Replacements in an antibody Fv against a cyclic nucleotide-binding domain-containing protein

The target is a cyclic nucleotide-binding domain-containing protein from Chryseobacterium: MISETYLRSYGAIEKNYKKASLIFSVGSLQENYYQIIEGIVKLSFSGLDERDKTFKLLRKGECISLYSIFVEMPLLHNALTITDCSIMIMSKKCFFKMIM

The starting Fv, with heavy and light chains each numbered sequentially: VH: QVQLVQSGAEVKKPGASVKVSCKASGYNITYYPINWMRQAPGQGLEWMGWIIRYVNEATYADKFQGRVTFTLDTSISTAYMELSRLRSDDTAVYYCARASEYYGHFSGYWGQGTLVTVSS VL: DVVMTQSPLSLPVTLGQPASISCRSSQSFFFKFIQTFFHWYLQKPGQSPQLLIYLLSNRFSGVPDRFSGSGSGTDFTLKISRVEAEDVGVYYCMQVMKSPSTFGQGTKLEIK

This is the structural model for those sequences.
Amino acid sequence: MISETYLRSYGAIEKNYKKASLIFSVGSLQENYYQIIEGIVKLSFSGLDERDKTFKLLRKGECISLYSIFVEMPLLHNALTITDCSIMIMSKKCFFKMIM
Amino acid sequence: QVQLVQSGAEVKKPGASVKVSCKASGYNITYYPINWMRQAPGQGLEWMGWIIRYVNEATYADKFQGRVTFTLDTSISTAYMELSRLRSDDTAVYYCARASEYYGHFSGYWGQGTLVTVSS
Amino acid sequence: DVVMTQSPLSLPVTLGQPASISCRSSQSFFFKFIQTFFHWYLQKPGQSPQLLIYLLSNRFSGVPDRFSGSGSGTDFTLKISRVEAEDVGVYYCMQVMKSPSTFGQGTKLEIK
Repeated sequence: MISETYLRSYGAIEKNYKKASLIFSVGSLQENYYQIIEGIVKLSFSGLDERDKTFKLLRKGECISLYSIFVEMPLLHNALTITDCSIMIMSKKCFFKMIM
Repeated sequence: QVQLVQSGAEVKKPGASVKVSCKASGYNITYYPINWMRQAPGQGLEWMGWIIRYVNEATYADKFQGRVTFTLDTSISTAYMELSRLRSDDTAVYYCARASEYYGHFSGYWGQGTLVTVSS
Repeated sequence: DVVMTQSPLSLPVTLGQPASISCRSSQSFFFKFIQTFFHWYLQKPGQSPQLLIYLLSNRFSGVPDRFSGSGSGTDFTLKISRVEAEDVGVYYCMQVMKSPSTFGQGTKLEIK
């Protein structure tokens, strides 16, 4: 978990999501770094046949789909809040500037 | 159980094309990207690119851009790799693999490999 | 492209002895705060590659604890504390930090 202070110093902002909110959908390009400050996020598959299958649950301190930022791949799952969530969001450009 | 079964070995002449199939079972092929790798004799693995059905897009490594095409036929759960204008240095075993999208590793879901031999 | 250079390319080992395989990248993966997306595979004779270690040091399910991985920057190492007969094959390192993903040229481990 990267500290909130450090993330903010590189341009991250905190966004609040209500329970059952969509953070991003399958097929989108990953333009942001996401880190969960509070709450629970579900990653699920949404295939063409509409069968939604939970892949992973993510909690406080975990980042969402970090691999996709590095390989510049379209997102392969939906990210949905299970609880009210607070999530730190940083642009991809700022993220690479921070970690390099 | 997840399986990826590839088409059989092929012998081709320079300038021809080859199309390798990769049939998936035990999961929905649209849920995960299919990666293609090759391994020339006595050489290491080389990533060729991937195809993602949901966005209907393929990405190719620069070395293969313009010569390789990835396609999917979801009705028969099969991915295809077609490589054109074959040269002798395209002789290799070609692999399909399902990637873990979370960590970028190939978690044991590899096809058995397809030997393509290009000789005059 | 990022070049991954493995050494040694051939590694004969006596059963029960330790083994060490190194992999060097042409670019530094010295990232602050973030695990390096760097993996190790074993290709046993006549088989497809199988995952051993992911994210530098995490053993994949079913991999014995005699396998360990480490590294940072440009230098990465896979260690086997006691080589067994089933460990024979070709070991590959792989980076997925920068497209295109690239593999090392392989290290062939054999029992002497």

Every structure and binding outcome here is a computed prediction, not a measurement.

Problem: Heavy Y103 grazes target K56 and Y67, and light M97 rests on target F70. How do heavy Y103->N and light M97->I change affinity?

Solution: Predicted affinity is about the same, so the starting design remains the current lead. Heavy N103 settles against target Y67, while light I97 loses target F70. The gain and loss may offset each other.

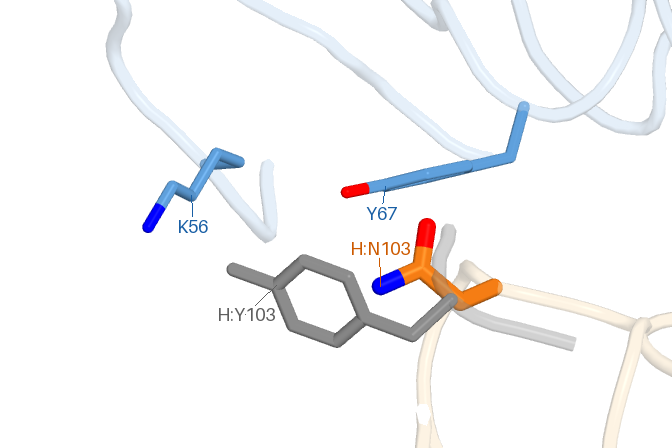
Heavy Y103->N, with the old side chain gray, the new one orange, and target K56 and Y67 blue. These views use one predicted model apiece and draw its polar contacts as dashes; some don't hold up in repeat predictions, and the text doesn't count them.

Problem: Heavy Y54 touches target V26 and G27. Heavy Y102 meets target L43, F55, K56 and S65 and hydrogen-bonds to the target C63 backbone. Heavy H105 has no stable partner. If we make heavy Y54->K, Y102->F and H105->F, do we lose affinity?

Solution: No, a gain is predicted, and all three replacements carry forward. Heavy F105 lies against target Y67, V71 and M73, and heavy E101 gains hydrogen bonds to target S68 and H77. Heavy F102 keeps target L43, F55 and K56 without the hydrogen bond, while heavy K54 loses contact. Covering a hydrophobic patch with heavy F105 plausibly helps, though its contribution is not isolated.

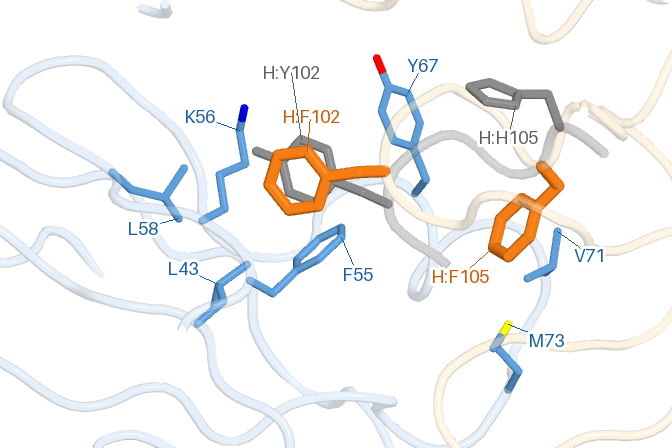
Heavy Y102->F and H105->F with target L43, F55, K56, Y67, V71 and M73.

Problem: Heavy E101 hydrogen-bonds to target S68 and H77 and touches target L76. Light F31 sits against target F70, I99 and M100. Do heavy E101->D and light F31->L weaken or strengthen the grip?

Solution: They weaken the modelled grip and are dropped. The binder shifts, heavy D101 only brushes target Y67, and light L31 keeps just target I99. Both smaller side chains may lack the necessary reach.

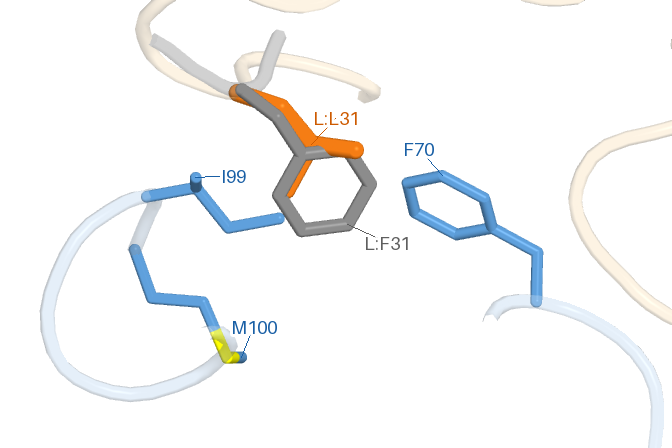
Light F31->L with target F70, I99 and M100.

Problem: How does heavy E101->D alone, at the residue bonded to target S68 and H77, change affinity?

Solution: It lowers predicted affinity, so glutamate stays. Heavy D101 has no lasting contact, and heavy I52 and E57 lose target P74. Aspartate has the same charge but is a carbon shorter, which suggests that length matters here.

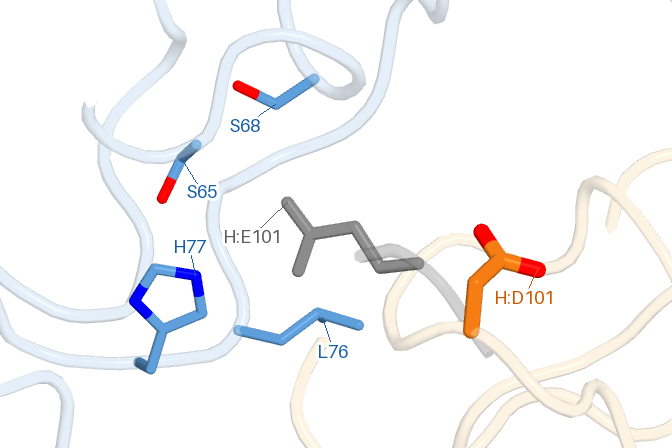
Heavy E101->D with target S65, S68, L76 and H77.

Problem: Heavy K54 has no regular partner, heavy F102 meets target L43, F55 and K56, and heavy F105 covers target Y67, V71 and M73. If we make heavy K54->L, F102->Y and F105->H, do we lose affinity?

Solution: Yes, predicted affinity falls steeply, and the current lead stands. No reliable complex emerges. Restoring the more polar tyrosine and histidine may spoil hydrophobic packing, but the starting design binds with both in the model, so that explanation is incomplete.

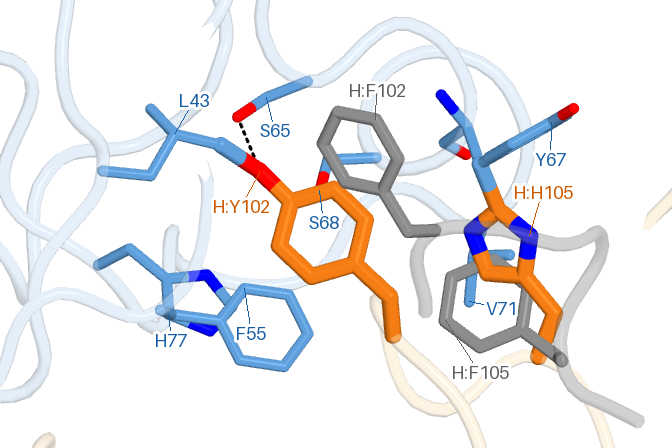
Heavy F102->Y and F105->H with target L43, F55, Y67 and V71.

Problem: Heavy Y31 leans on target F45, and heavy F105 on target Y67, V71 and M73. Do heavy Y31->R and F105->T loosen or tighten the hold?

Solution: They loosen the predicted hold greatly, and neither is kept. The binder cannot be placed with confidence. Trading aromatic rings for a charged and a small polar side chain probably strips away hydrophobic contact, though either replacement could be responsible.

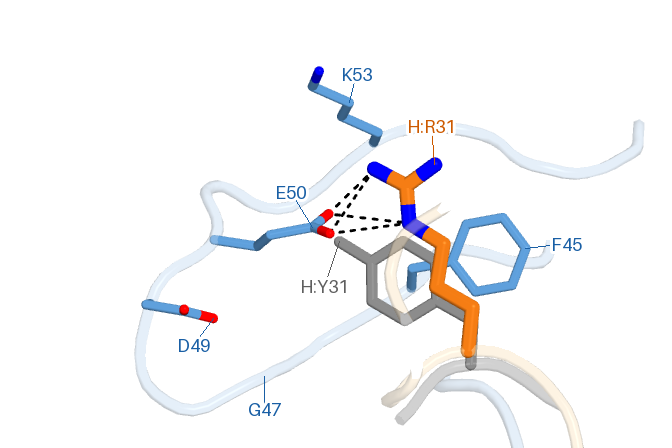
Heavy Y31->R with target F45, D49, E50 and K53.

Problem: Light F37 contacts target Y67 and F70, while light S101 makes no consistent contact. How do light F37->P and S101->F change affinity?

Solution: They raise predicted affinity and join the current lead. Light F101 reaches target V71. Light P37 gives up target F70 but keeps target Y67, which now hydrogen-bonds to the light Q35 backbone. Proline may shape the loop for that bond while phenylalanine extends the hydrophobic contact, but the trial cannot divide the credit.

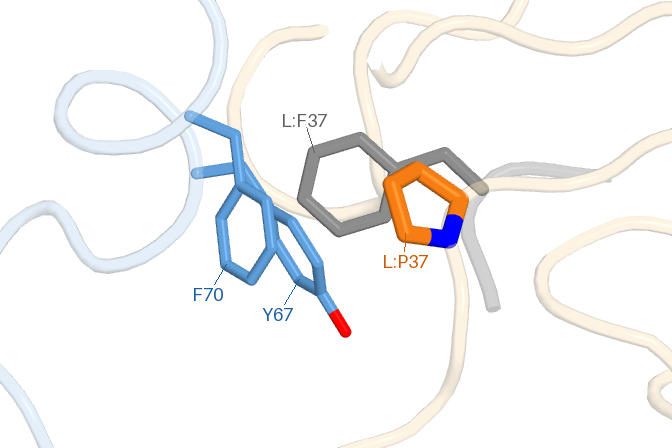
Light F37->P with target Y67 and F70.

Problem: Heavy E101 now touches target L76 and bonds to target H77, and light F31 still meets target F70, I99 and M100. If we make heavy E101->D and light F31->L here, do we lose affinity?

Solution: Yes, computed affinity drops sharply, and the pair is discarded. Light L31 keeps the same partners and heavy D101 still bonds to target H77, but heavy F102 loses target L43, F55 and K56. Making that bond with a shorter side chain may pull the neighbouring ring out of place.

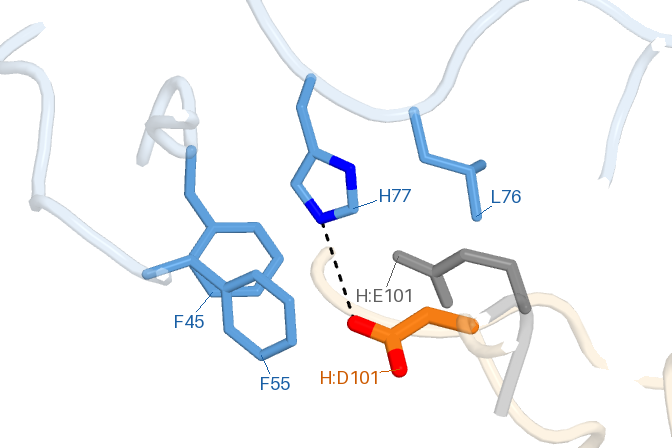
Heavy E101->D with target F45, F55, L76 and H77.

Problem: Heavy F102 contacts target L43, F55, K56 and H77, heavy Y103 skims target K56 and Y67, and light L55 touches target Y67. Do heavy F102->Y, heavy Y103->M and light L55->M weaken or strengthen the grip?

Solution: They weaken the predicted grip, so the current lead stays. Both methionines remain near target Y67, but heavy Y102 loses target L43 and H77. Its added hydroxyl may fit this largely hydrophobic site poorly, although the methionines could also contribute.

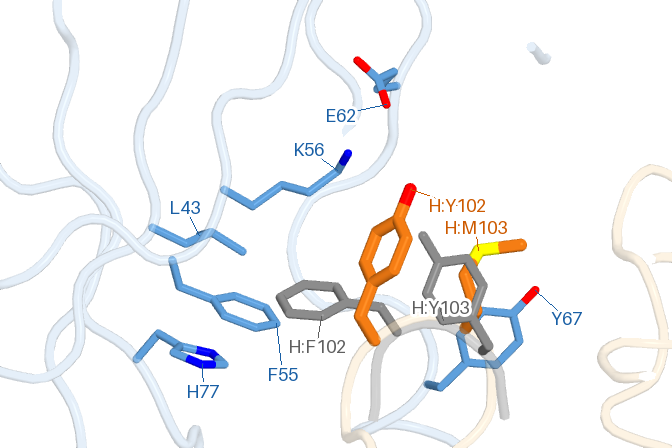
Heavy F102->Y and Y103->M with target L43, F55, K56, Y67 and H77.

Problem: Heavy K54 lacks a stable contact, light F31 meets target F70, I99 and M100, and light P37 touches target Y67. How do heavy K54->Q, light F31->Y and light P37->F change affinity?

Solution: They lower expected affinity and are set aside. Heavy Q54 reaches target L76, light Y31 retains its partners, and light F37 regains target F70. However, the light Q35 backbone bond to target Y67 disappears, consistent with proline supporting a useful loop shape.

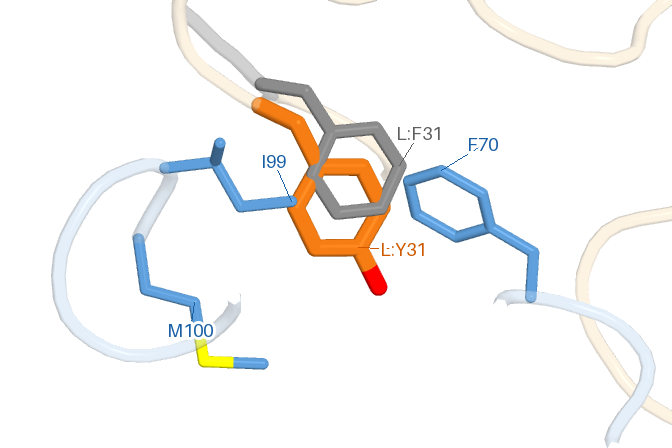
Light F31->Y with target F70, I99 and M100.

Problem: Heavy K54 still has no firm partner. If we make heavy K54->L alone, do we lose affinity?

Solution: No, predicted affinity is roughly kept, and the current lead retains lysine. Heavy L54 touches target V26 and L76, but heavy P33 loses target L76, so contacts may simply be exchanged. This suggests that leucine is not the main cause of the earlier steep fall, although the background differs.

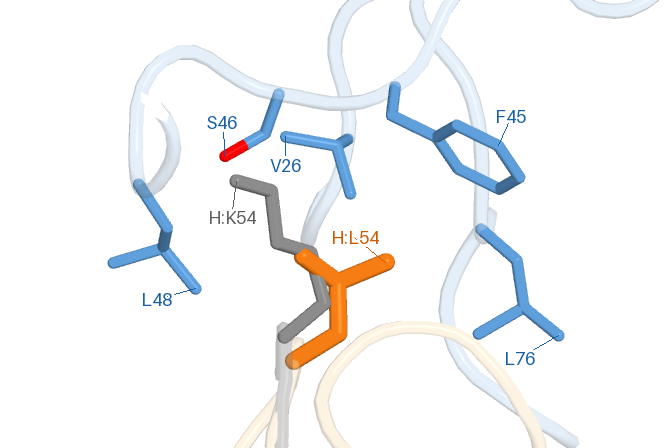
Heavy K54->L with target V26, F45 and L76.

Problem: Light K32 touches target I99, and their backbones share a hydrogen bond, while heavy K54 is largely free. Do heavy K54->R and light K32->G weaken or strengthen the grip?

Solution: Neither, as the modelled grip is essentially unchanged, and the pair is not adopted. Heavy R54 lies along target F45, F55 and L76 and hydrogen-bonds to target H77 and the target L76 backbone. Light G32 lets go of target I99. A gain on one chain may cancel a loss on the other.

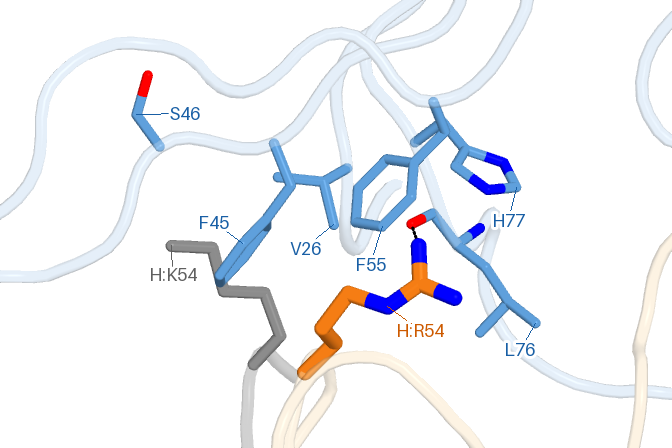
Heavy K54->R with target F45, F55, L76 and H77.

Problem: Light F31 nestles against target F70, I99 and M100. How does light F31->D change affinity?

Solution: It lowers predicted affinity greatly, so phenylalanine stays. The model finds no dependable binding arrangement. A small charged side chain probably cannot cover this hydrophobic patch, and burying a carboxylate without a polar partner is costly.

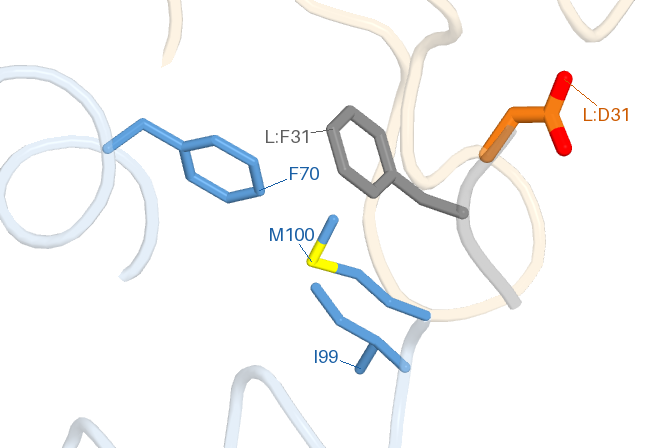
Light F31->D, overlaid on the current lead's pose, with target F70, I99 and M100.

Problem: Heavy I52 touches target M73 and L76, and light F29 has no persistent contact. If we make heavy I52->V and light F29->L, do we lose affinity?

Solution: No, predicted affinity rises, and both carry forward. Heavy V52 keeps the same partners, and light L29 stays off the target. Elsewhere, heavy Y31 gains target T54 and light M97 regains target F70, while heavy Y32 and F102 lose target F55. These contacts do not clearly explain the improvement.

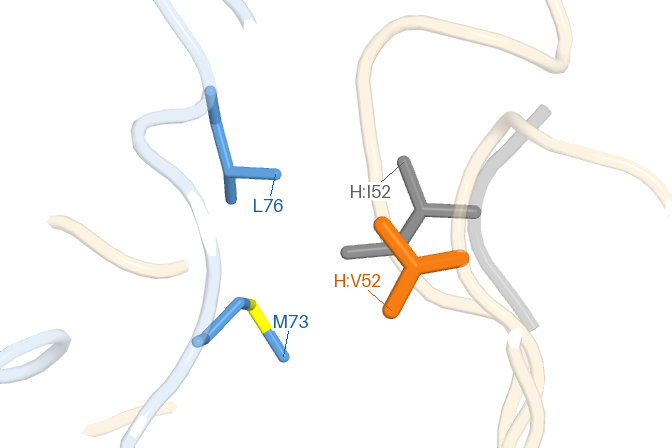
Heavy I52->V with target M73 and L76.

Problem: Heavy E57 only grazes target P74. Does heavy E57->S loosen or tighten the hold?

Solution: It tightens the predicted hold and enters the current lead. Heavy S57 merely brushes target M73 and P74, but heavy V55 gains target G27 and L76, and heavy F102 recovers target F55 while losing target H77. Removing bulk and charge beside a nonpolar surface may let the loop settle closer.

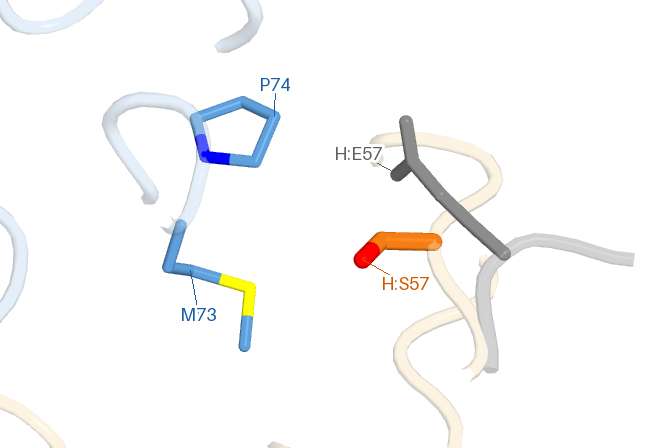
Heavy E57->S with target M73 and P74.

Problem: Light M97 rests on target F70. How does light M97->D change affinity?

Solution: It cuts computed affinity sharply, so methionine stays. No trustworthy pose results. Isoleucine here is tolerated in an earlier pairing even without the contact, so the likelier cause is a charge placed beside hydrophobic target F70.

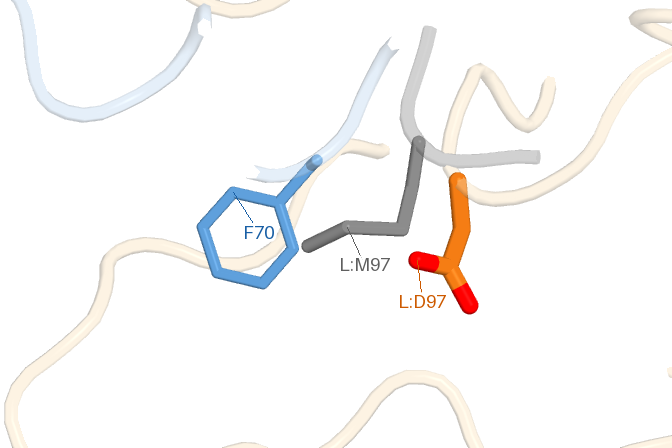
Light M97->D with target F70.

Problem: Heavy E101 now bonds to target S68 and touches target L76, while light F31 meets target F70, I99 and M100. If we make heavy E101->D and light F31->L in this background, do we lose affinity?

Solution: Yes, predicted affinity falls, and the current lead stands. Light L31 keeps its partners, while heavy D101 bonds to target H77 instead of S68. Heavy V55 loses target L76, and heavy F102 loses target L58. Again, the shorter acid may disturb nearby packing.

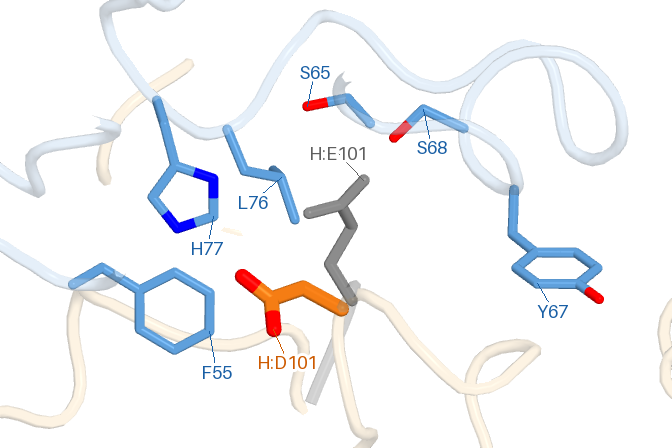
Heavy E101->D with target S68, L76 and H77.

The best design carries heavy I52->V, Y54->K, E57->S, Y102->F and H105->F, with light F29->L, F37->P and S101->F. It is predicted to bind far better than the start, with a confidently modelled interface.

Its sequence: VH: QVQLVQSGAEVKKPGASVKVSCKASGYNITYYPINWMRQAPGQGLEWMGWIVRKVNSATYADKFQGRVTFTLDTSISTAYMELSRLRSDDTAVYYCARASEFYGFFSGYWGQGTLVTVSS VL: DVVMTQSPLSLPVTLGQPASISCRSSQSLFFKFIQTPFHWYLQKPGQSPQLLIYLLSNRFSGVPDRFSGSGSGTDFTLKISRVEAEDVGVYYCMQVMKSPFTFGQGTKLEIK

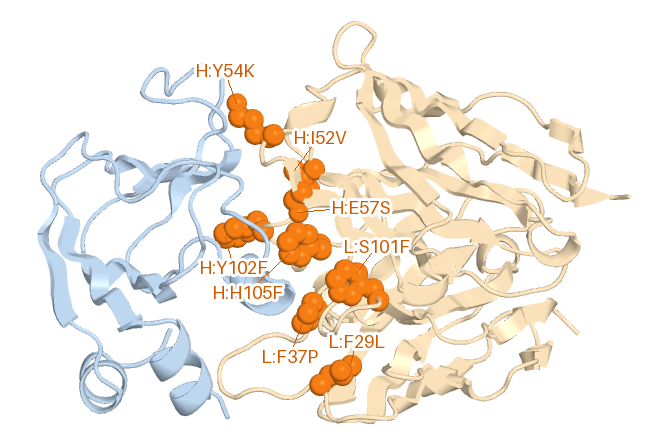
The final complex, with the target pale blue, the binder pale orange and side chains that differ from the start as orange spheres.

The predictions favor hydrophobic side chains across this target's broad nonpolar surface. Phenylalanine suits heavy 102 against target L43, F55, K56 and L58, heavy 105 against target Y67, V71 and M73, light 31 against target F70, I99 and M100, and light 101 against target V71. Among these positions, only light 31 is tested alone.

They also favor glutamate at heavy 101, long enough to reach target S68 or H77, and a small neutral serine at heavy 57. Proline at light 37 accompanies a backbone hydrogen bond from light Q35 to target Y67. Heavy 54 is more permissive, and extra contacts there bring no clear predicted gain. The predictions argue against shortening heavy E101, against combinations that make heavy 105 polar, and strongly against aspartate at light 31 or light 97, beside target F70.